Scientist: The target is an ETS domain-containing protein from Protostomia: GQIQLWQFLLELLSDCGNSSCITWEGTNGEFKMIDPDEVARRWGERKSKPNMNYDKMSRALRYYYDKNIMTKVHGKRYAYKFDFAGLAQTMQPATVDPVINA

The starting binder is an antibody Fv: VH: QVQLVQSGAEVKKPGASVKVSCKASGYTITDYDMQWVRQAPGQGLEWMGEINPERDSAEYTENFKDRVTMTRDTSTSTVYMELSSLRSEDTAVYYCARDYETPRRGGRFDVWGQGTLVTVSS VL: DIQMTQSPSSLSASVGDRVTITCGASENIYISVNWYQQKPGKAPKLLIYGASNLEDGVPSRFSGSGSGTDFTLTISSLQPEDFATYYCQNTASEVITFGQGTKVEIK

Backbone model:
Amino acid sequence: GQIQLWQFLLELLSDCGNSSCITWEGTNGEFKMIDPDEVARRWGERKSKPNMNYDKMSRALRYYYDKNIMTKVHGKRYAYKFDFAGLAQTMQPATVDPVINA
Amino acid sequence: QVQLVQSGAEVKKPGASVKVSCKASGYTITDYDMQWVRQAPGQGLEWMGEINPERDSAEYTENFKDRVTMTRDTSTSTVYMELSSLRSEDTAVYYCARDYETPRRGGRFDVWGQGTLVTVSS
Amino acid sequence: DIQMTQSPSSLSASVGDRVTITCGASENIYISVNWYQQKPGKAPKLLIYGASNLEDGVPSRFSGSGSGTDFTLTISSLQPEDFATYYCQNTASEVITFGQGTKVEIK
């Protein structure tokens, strides 16, 4: 089915075999992209978007700040934090965010 | 005080290139992306693309990707936009703008340069 | 790309009038809309971010509202210094897009 970027990131994070490119760290919900270009490349593969890169993906993450799904971790490169309470309110499959599908 | 100061007006012939500078002060340029927006006379705002000064990586819109290059020099806190193969329809004011964000809100162009008029005429 | 359609394209109003400008997005962008003011010969100036947040230093007569696809910029009591063109901006997608602008003229 249709996958959203936040679902994809959780999928990667749930498998410790992906720790070379993305891993949980810090407080609950906080994660870091060790290899942001590889994470973006895999996202592009999943969405059949061969021109996906970190800059485009990171712009989609900024949309999640507005939706209270995610925040940027201050002072840490490529580090973000899920807001699981906000995420629960956004888990409505009929409403697809435009940044995630682009 | 955050400030973006752009290079002066340019007059160019079709086929030439122009390189506009945008010097930042009052903040560390690697903390935020820098945006480029142009405005043809009497027209609205057109986003051209962005540069991430930390990564030295850029994204361009389809209209410009074959003709634009954005670069930066962190030692002088300056970003550059170079547009090649100029045409008369490239006559416009070119702006740089800081893409400001906080952990709880997405980006916005909070500080703009004063603009650089580029006139392309034969 | 997400189109941002402003209405009206221009308007004339008197000092003290309440002015309302609308911006419609071609797709749901939640609250990822900013508003800018541009005076002749000057760079745009940020007024409102995230649909409804007033930028520091912007007079309180400016306000923004809306979510989803319909957004509004309101000037509660128009002042002579408010004649300008106003632009909405989509920040929800990979491609940043602006509305075509609304020119506000003071009678």

Where do they meet?

Colleague: Mostly along a target helix. The heavy chain (HC) sets acidic residues against Lys56, Arg59 and Arg62, while the light chain (LC) covers Tyr63, Asp66 and Lys67. Numbering is sequential along each chain, and residues without a chain label are the target's. All structures and binding changes here are computed, with no measurement to confirm them.

Scientist: Where does HC Ser57→Gly/LC Ser93→Asp stand against the starting design, our first reference?

Colleague: Behind it in predicted binding, with no reliable placement on the target. Glycine removes the hydroxyl that hydrogen-bonds to Asp55, and aspartate adds charge where serine grazes Arg59 and Val99. Either could be responsible.

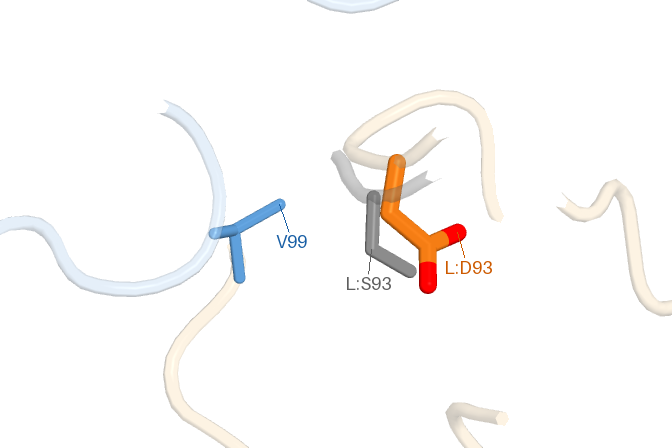
LC Ser93→Asp near Val99, with the old side chain gray, the new one orange and target residues blue. In every panel, a dashed line is a polar contact in that particular model; the discussion ignores those that don't recur across predictions.

Scientist: Does HC Arg105→Ile/LC Tyr30→Arg bind more tightly or more loosely?

Colleague: Far more loosely, the prediction says. HC Arg105 only brushes the target, whereas LC Tyr30 lies against Tyr63, Asp66 and Lys67, so losing that ring is the likelier cause.

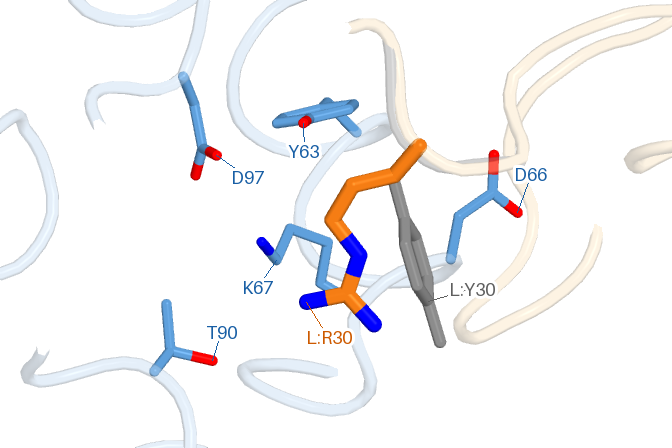
LC Tyr30→Arg overlaid on the reference pose, near Tyr63, Asp66 and Lys67.

Scientist: Does HC Asp99→Glu weaken binding?

Colleague: No, predicted binding looks unaffected. Both acids form salt bridges from CDR-H3 to Arg59 and Arg62, so the extra length seems tolerated. The reference keeps aspartate.

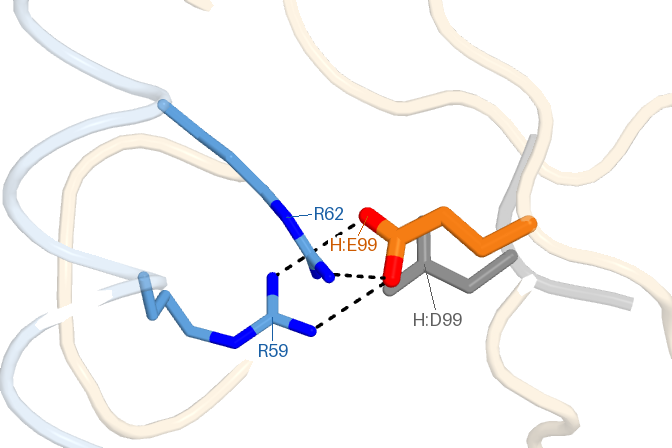
HC Asp99→Glu with Arg59 and Arg62.

Scientist: Where does LC Ala92→Val stand?

Colleague: About level in the predictions, so alanine stays. Both rest against Tyr63. A few contacts disappear elsewhere, including the bridge from HC Asp99 to Arg59, at no apparent cost.

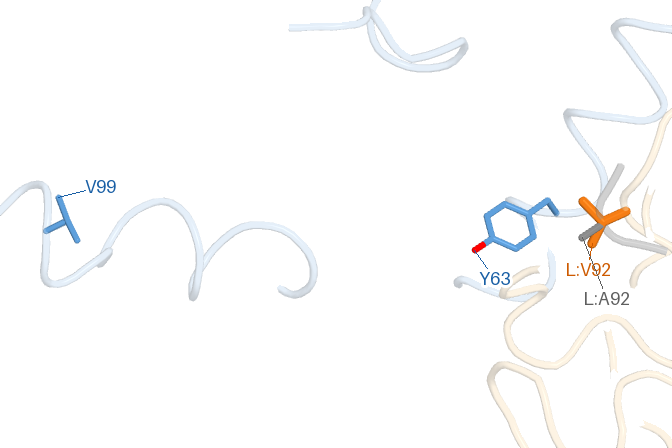
LC Ala92→Val with Tyr63 and Val99.

Scientist: Is HC Glu59→Asp tighter or looser?

Colleague: Tighter, as modelled, and it becomes the reference. In CDR-H2, glutamate bridges to Lys56 and hydrogen-bonds to Asn53, but sits near the negative Asp55. The shorter aspartate gives up the Asn53 bond, avoids that close approach and bridges to both Lys56 and Arg59, which probably explains the gain. HC Pro103 also gains a backbone hydrogen bond with Lys72.

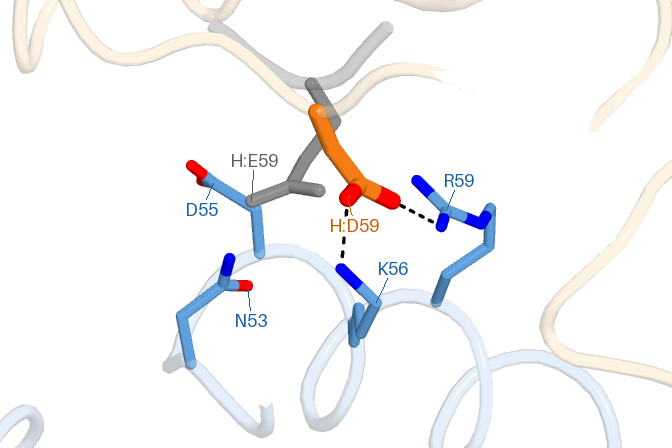
HC Glu59→Asp with Asn53, Asp55, Lys56 and Arg59.

Scientist: Does HC Ala58→Arg/HC Gly107→Gln weaken binding?

Colleague: Yes, the predicted loss is large. The original residues only skim Asp55 and Arg62, respectively. Larger ones may not fit, but there is no dependable complex to show it.

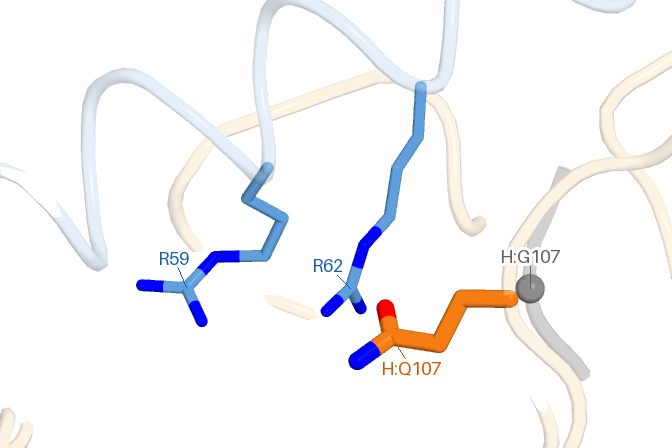
HC Gly107→Gln with Arg59 and Arg62.

Scientist: How does HC Glu101→Tyr/HC Gly107→Leu compare?

Colleague: It is predicted far behind the reference. Tyrosine cannot replace the glutamate's salt bridge to Arg62, and leucine adds bulk beside that same arginine. The two effects can't be separated here.

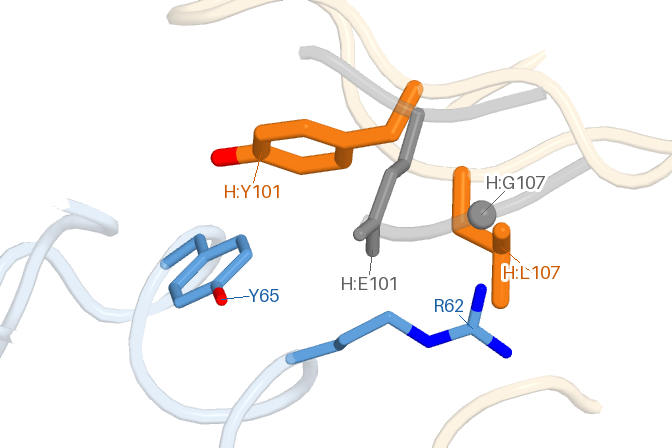
HC Glu101→Tyr/HC Gly107→Leu overlaid on the reference pose, near Arg62 and Tyr65.

Scientist: And HC Gly107→Lys alone, tighter or looser?

Colleague: Much looser, computationally. Lysine brings positive charge near Arg62, but the candidates with neutral glutamine and leucine also fare badly. The common need may be glycine's small size or backbone freedom.

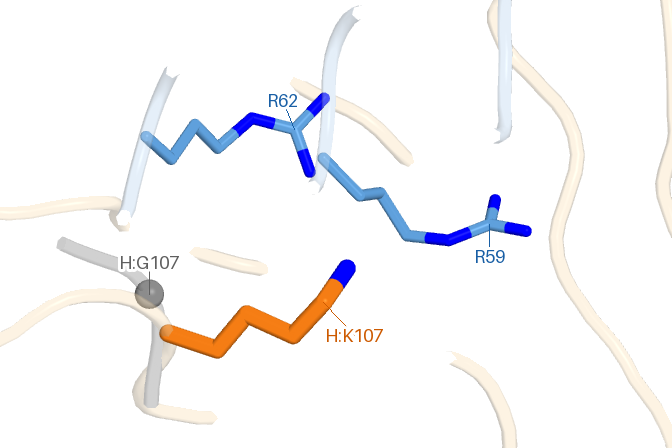
HC Gly107→Lys with Arg59 and Arg62.

Scientist: Does LC Ser32→Glu weaken binding?

Colleague: Yes, sharply, by prediction. This CDR-L1 serine hydrogen-bonds to Asp66. Glutamate replaces a small donor with a longer, negative side chain that Asp66 would probably repel.

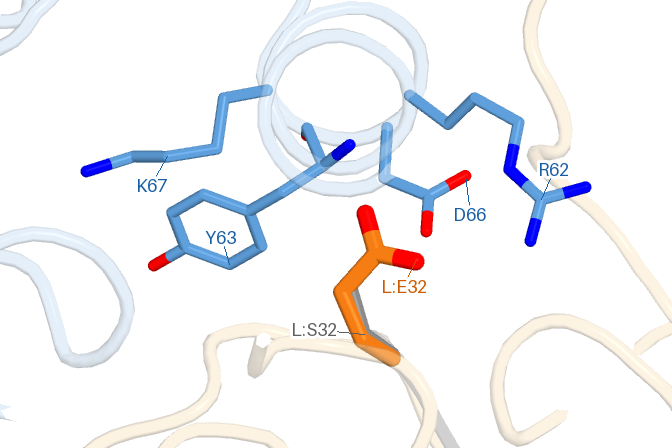
LC Ser32→Glu overlaid on the reference pose, near Arg62, Tyr63, Asp66 and Lys67.

Scientist: Where does HC Ser57→Gly/HC Arg104→Leu land?

Colleague: Far behind in computed binding. The hydroxyl facing Asp55 is again removed. HC Arg104 makes only glancing contact with Tyr65 and Thr71, so its contacts don't reveal its share of the loss.

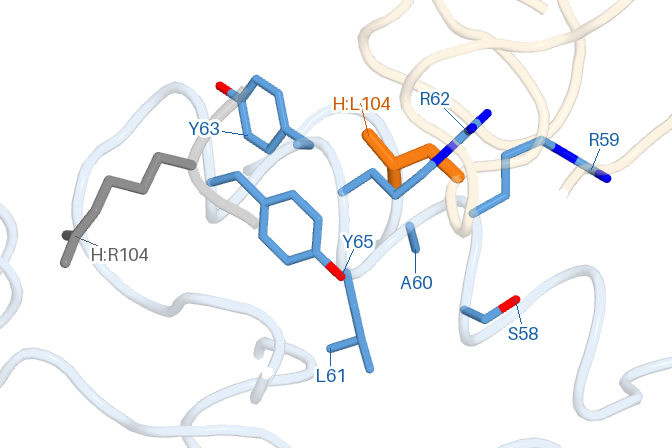
HC Arg104→Leu overlaid on the reference pose, with Arg59, Arg62, Tyr63 and Tyr65.

Scientist: Does LC Ile29→Thr/LC Ala92→Asn tighten or loosen binding?

Colleague: It is expected to loosen it greatly. The alanine sits against Tyr63 and the isoleucine at its fringe. Making both polar may spoil the ring's nonpolar surroundings.

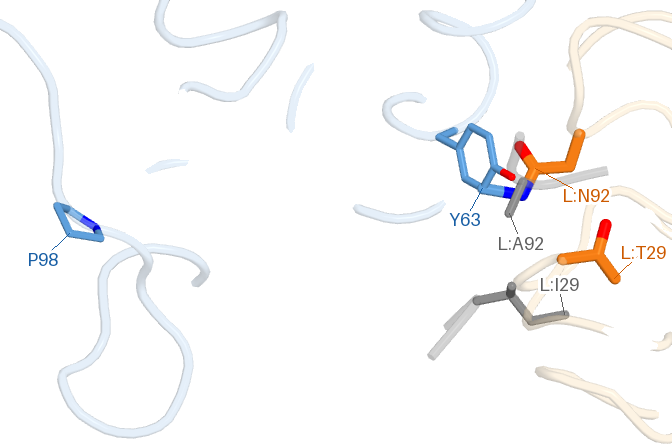
LC Ile29→Thr/LC Ala92→Asn with Tyr63 and Pro98.

Scientist: Does LC Tyr30→Met weaken binding?

Colleague: Yes, severely in the prediction. Methionine is hydrophobic but, like arginine, lacks the broad aromatic face that tyrosine offers Tyr63, Asp66 and Lys67. Shape seems to matter here.

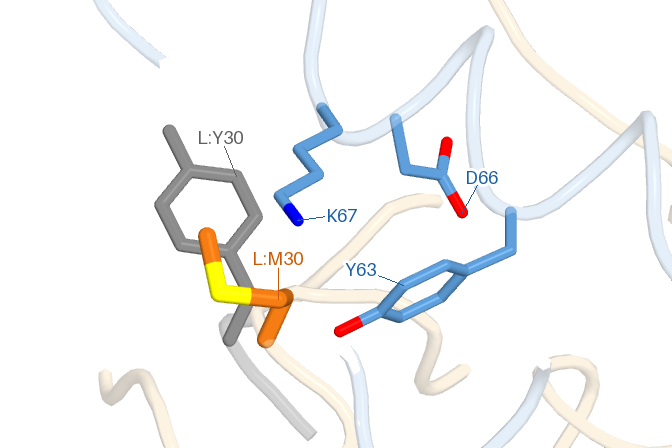
LC Tyr30→Met with Tyr63, Asp66 and Lys67.

Scientist: Where does HC Pro53→Tyr/HC Ser57→Thr stand?

Colleague: Far ahead in predicted binding, and both substitutions enter the reference. Threonine keeps the hydrogen bond to Asp55, and tyrosine just reaches Lys72, where proline has no steady contact. Elsewhere, HC Asn52 gains a hydrogen bond to Ser58, HC Asp33 bridges to Arg62, and HC Glu54 trades its Arg77 salt bridge for a hydrogen bond to Tyr54. CDR-H2 may be settling differently, though neither substitution can be credited alone.

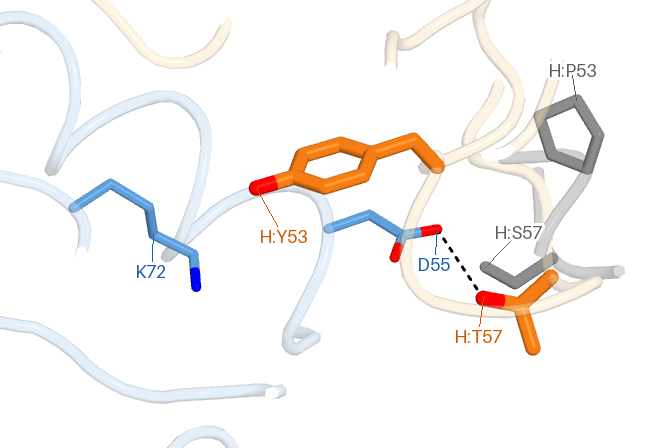
HC Pro53→Tyr/HC Ser57→Thr with Asp55 and Lys72.

Scientist: Is HC Glu50→Asp tighter or looser?

Colleague: Tighter, by prediction, and it is carried forward. Aspartate keeps the salt bridge to Arg59, but loses the packing against it and lies near the like-charged Asp55. These contacts don't explain the gain.

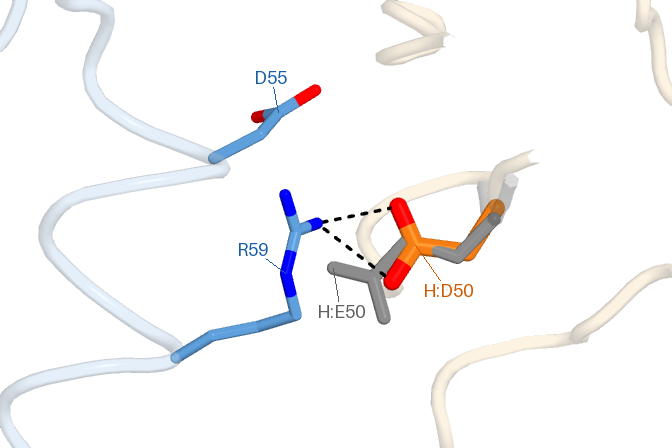
HC Glu50→Asp with Asp55 and Arg59.

Scientist: Does HC Asp59→Lys weaken binding?

Colleague: Yes, computed binding falls steeply. The aspartate now hydrogen-bonds to Asn53 as well as bridging to Lys56 and Arg59. Reversing its charge presumably turns attraction into repulsion.

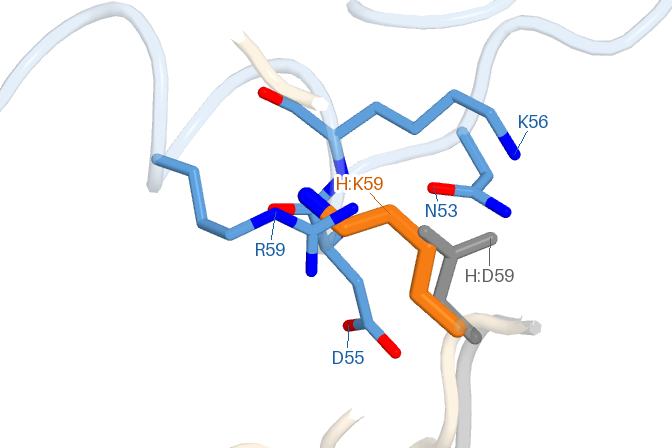
HC Asp59→Lys overlaid on the reference pose, near Asn53, Asp55, Lys56 and Arg59.

Scientist: How does HC Glu54→Asp/HC Asp59→Glu compare?

Colleague: Far behind in the predictions, despite unchanged charge. HC Glu54 now bridges to Lys72 and hydrogen-bonds to Tyr54 and the Tyr78 backbone, which a shorter acid may not reach. The other substitution undoes an earlier gain, so both may contribute.

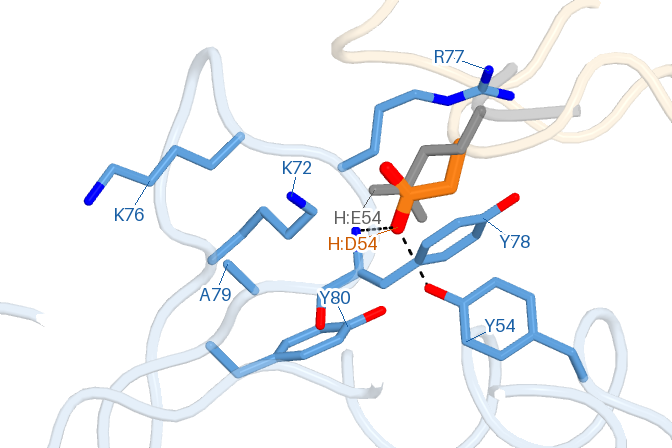
HC Glu54→Asp with Tyr54, Lys72, Arg77 and Tyr78.

Scientist: Does HC Asp33→Asn/HC Arg105→Ser bind more tightly or more loosely?

Colleague: More tightly, as modelled, and it becomes the reference. The aspartate's salt bridge to Arg62 and the arginine's to Asp66 both fade to faint contacts, while HC Asp50 gains packing against Arg59. Those bridges appear dispensable, but the contacts leave the improvement largely unexplained.

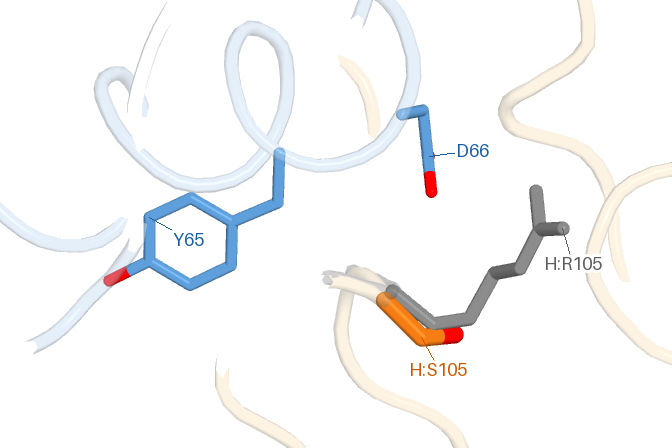
HC Arg105→Ser with Tyr65 and Asp66.

Scientist: Which candidate is best overall?

Colleague: That one, predicted to bind far better than the start, with a confidently modelled interface. All its substitutions are on HC: Asp33→Asn/Glu50→Asp/Pro53→Tyr/Ser57→Thr/Glu59→Asp/Arg105→Ser.

Its sequence is: VH: QVQLVQSGAEVKKPGASVKVSCKASGYTITDYNMQWVRQAPGQGLEWMGDINYERDTADYTENFKDRVTMTRDTSTSTVYMELSSLRSEDTAVYYCARDYETPRSGGRFDVWGQGTLVTVSS VL: DIQMTQSPSSLSASVGDRVTITCGASENIYISVNWYQQKPGKAPKLLIYGASNLEDGVPSRFSGSGSGTDFTLTISSLQPEDFATYYCQNTASEVITFGQGTKVEIK

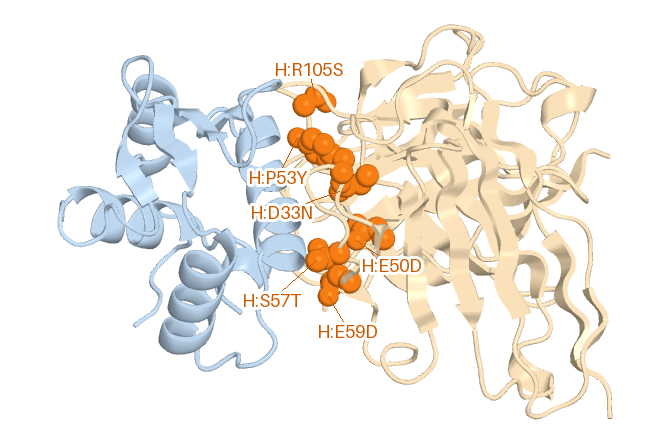
The whole final complex, target pale blue and binder pale orange, with side chains that differ from the start as orange spheres.

Scientist: So what does this target want from a binder?

Colleague: The predictions favor acids of suitable length facing its basic residues: aspartate at HC 50 for Arg59 and at HC 59 for Lys56 and Arg59, either acid at HC 99 and glutamate at HC 101 for Arg62, and probably glutamate at HC 54 for Kys72's amino group. Asp55 and Asp66 suit small hydroxyl donors, namely HC Thr57, favored together with HC Tyr53, and LC Ser32. Around Tyr63, the predictions favor tyrosine at LC 30 and a small nonpolar residue at LC 92. They argue against positive charge at HC 59, an acid at LC 32 and bulky replacements for HC Gly107.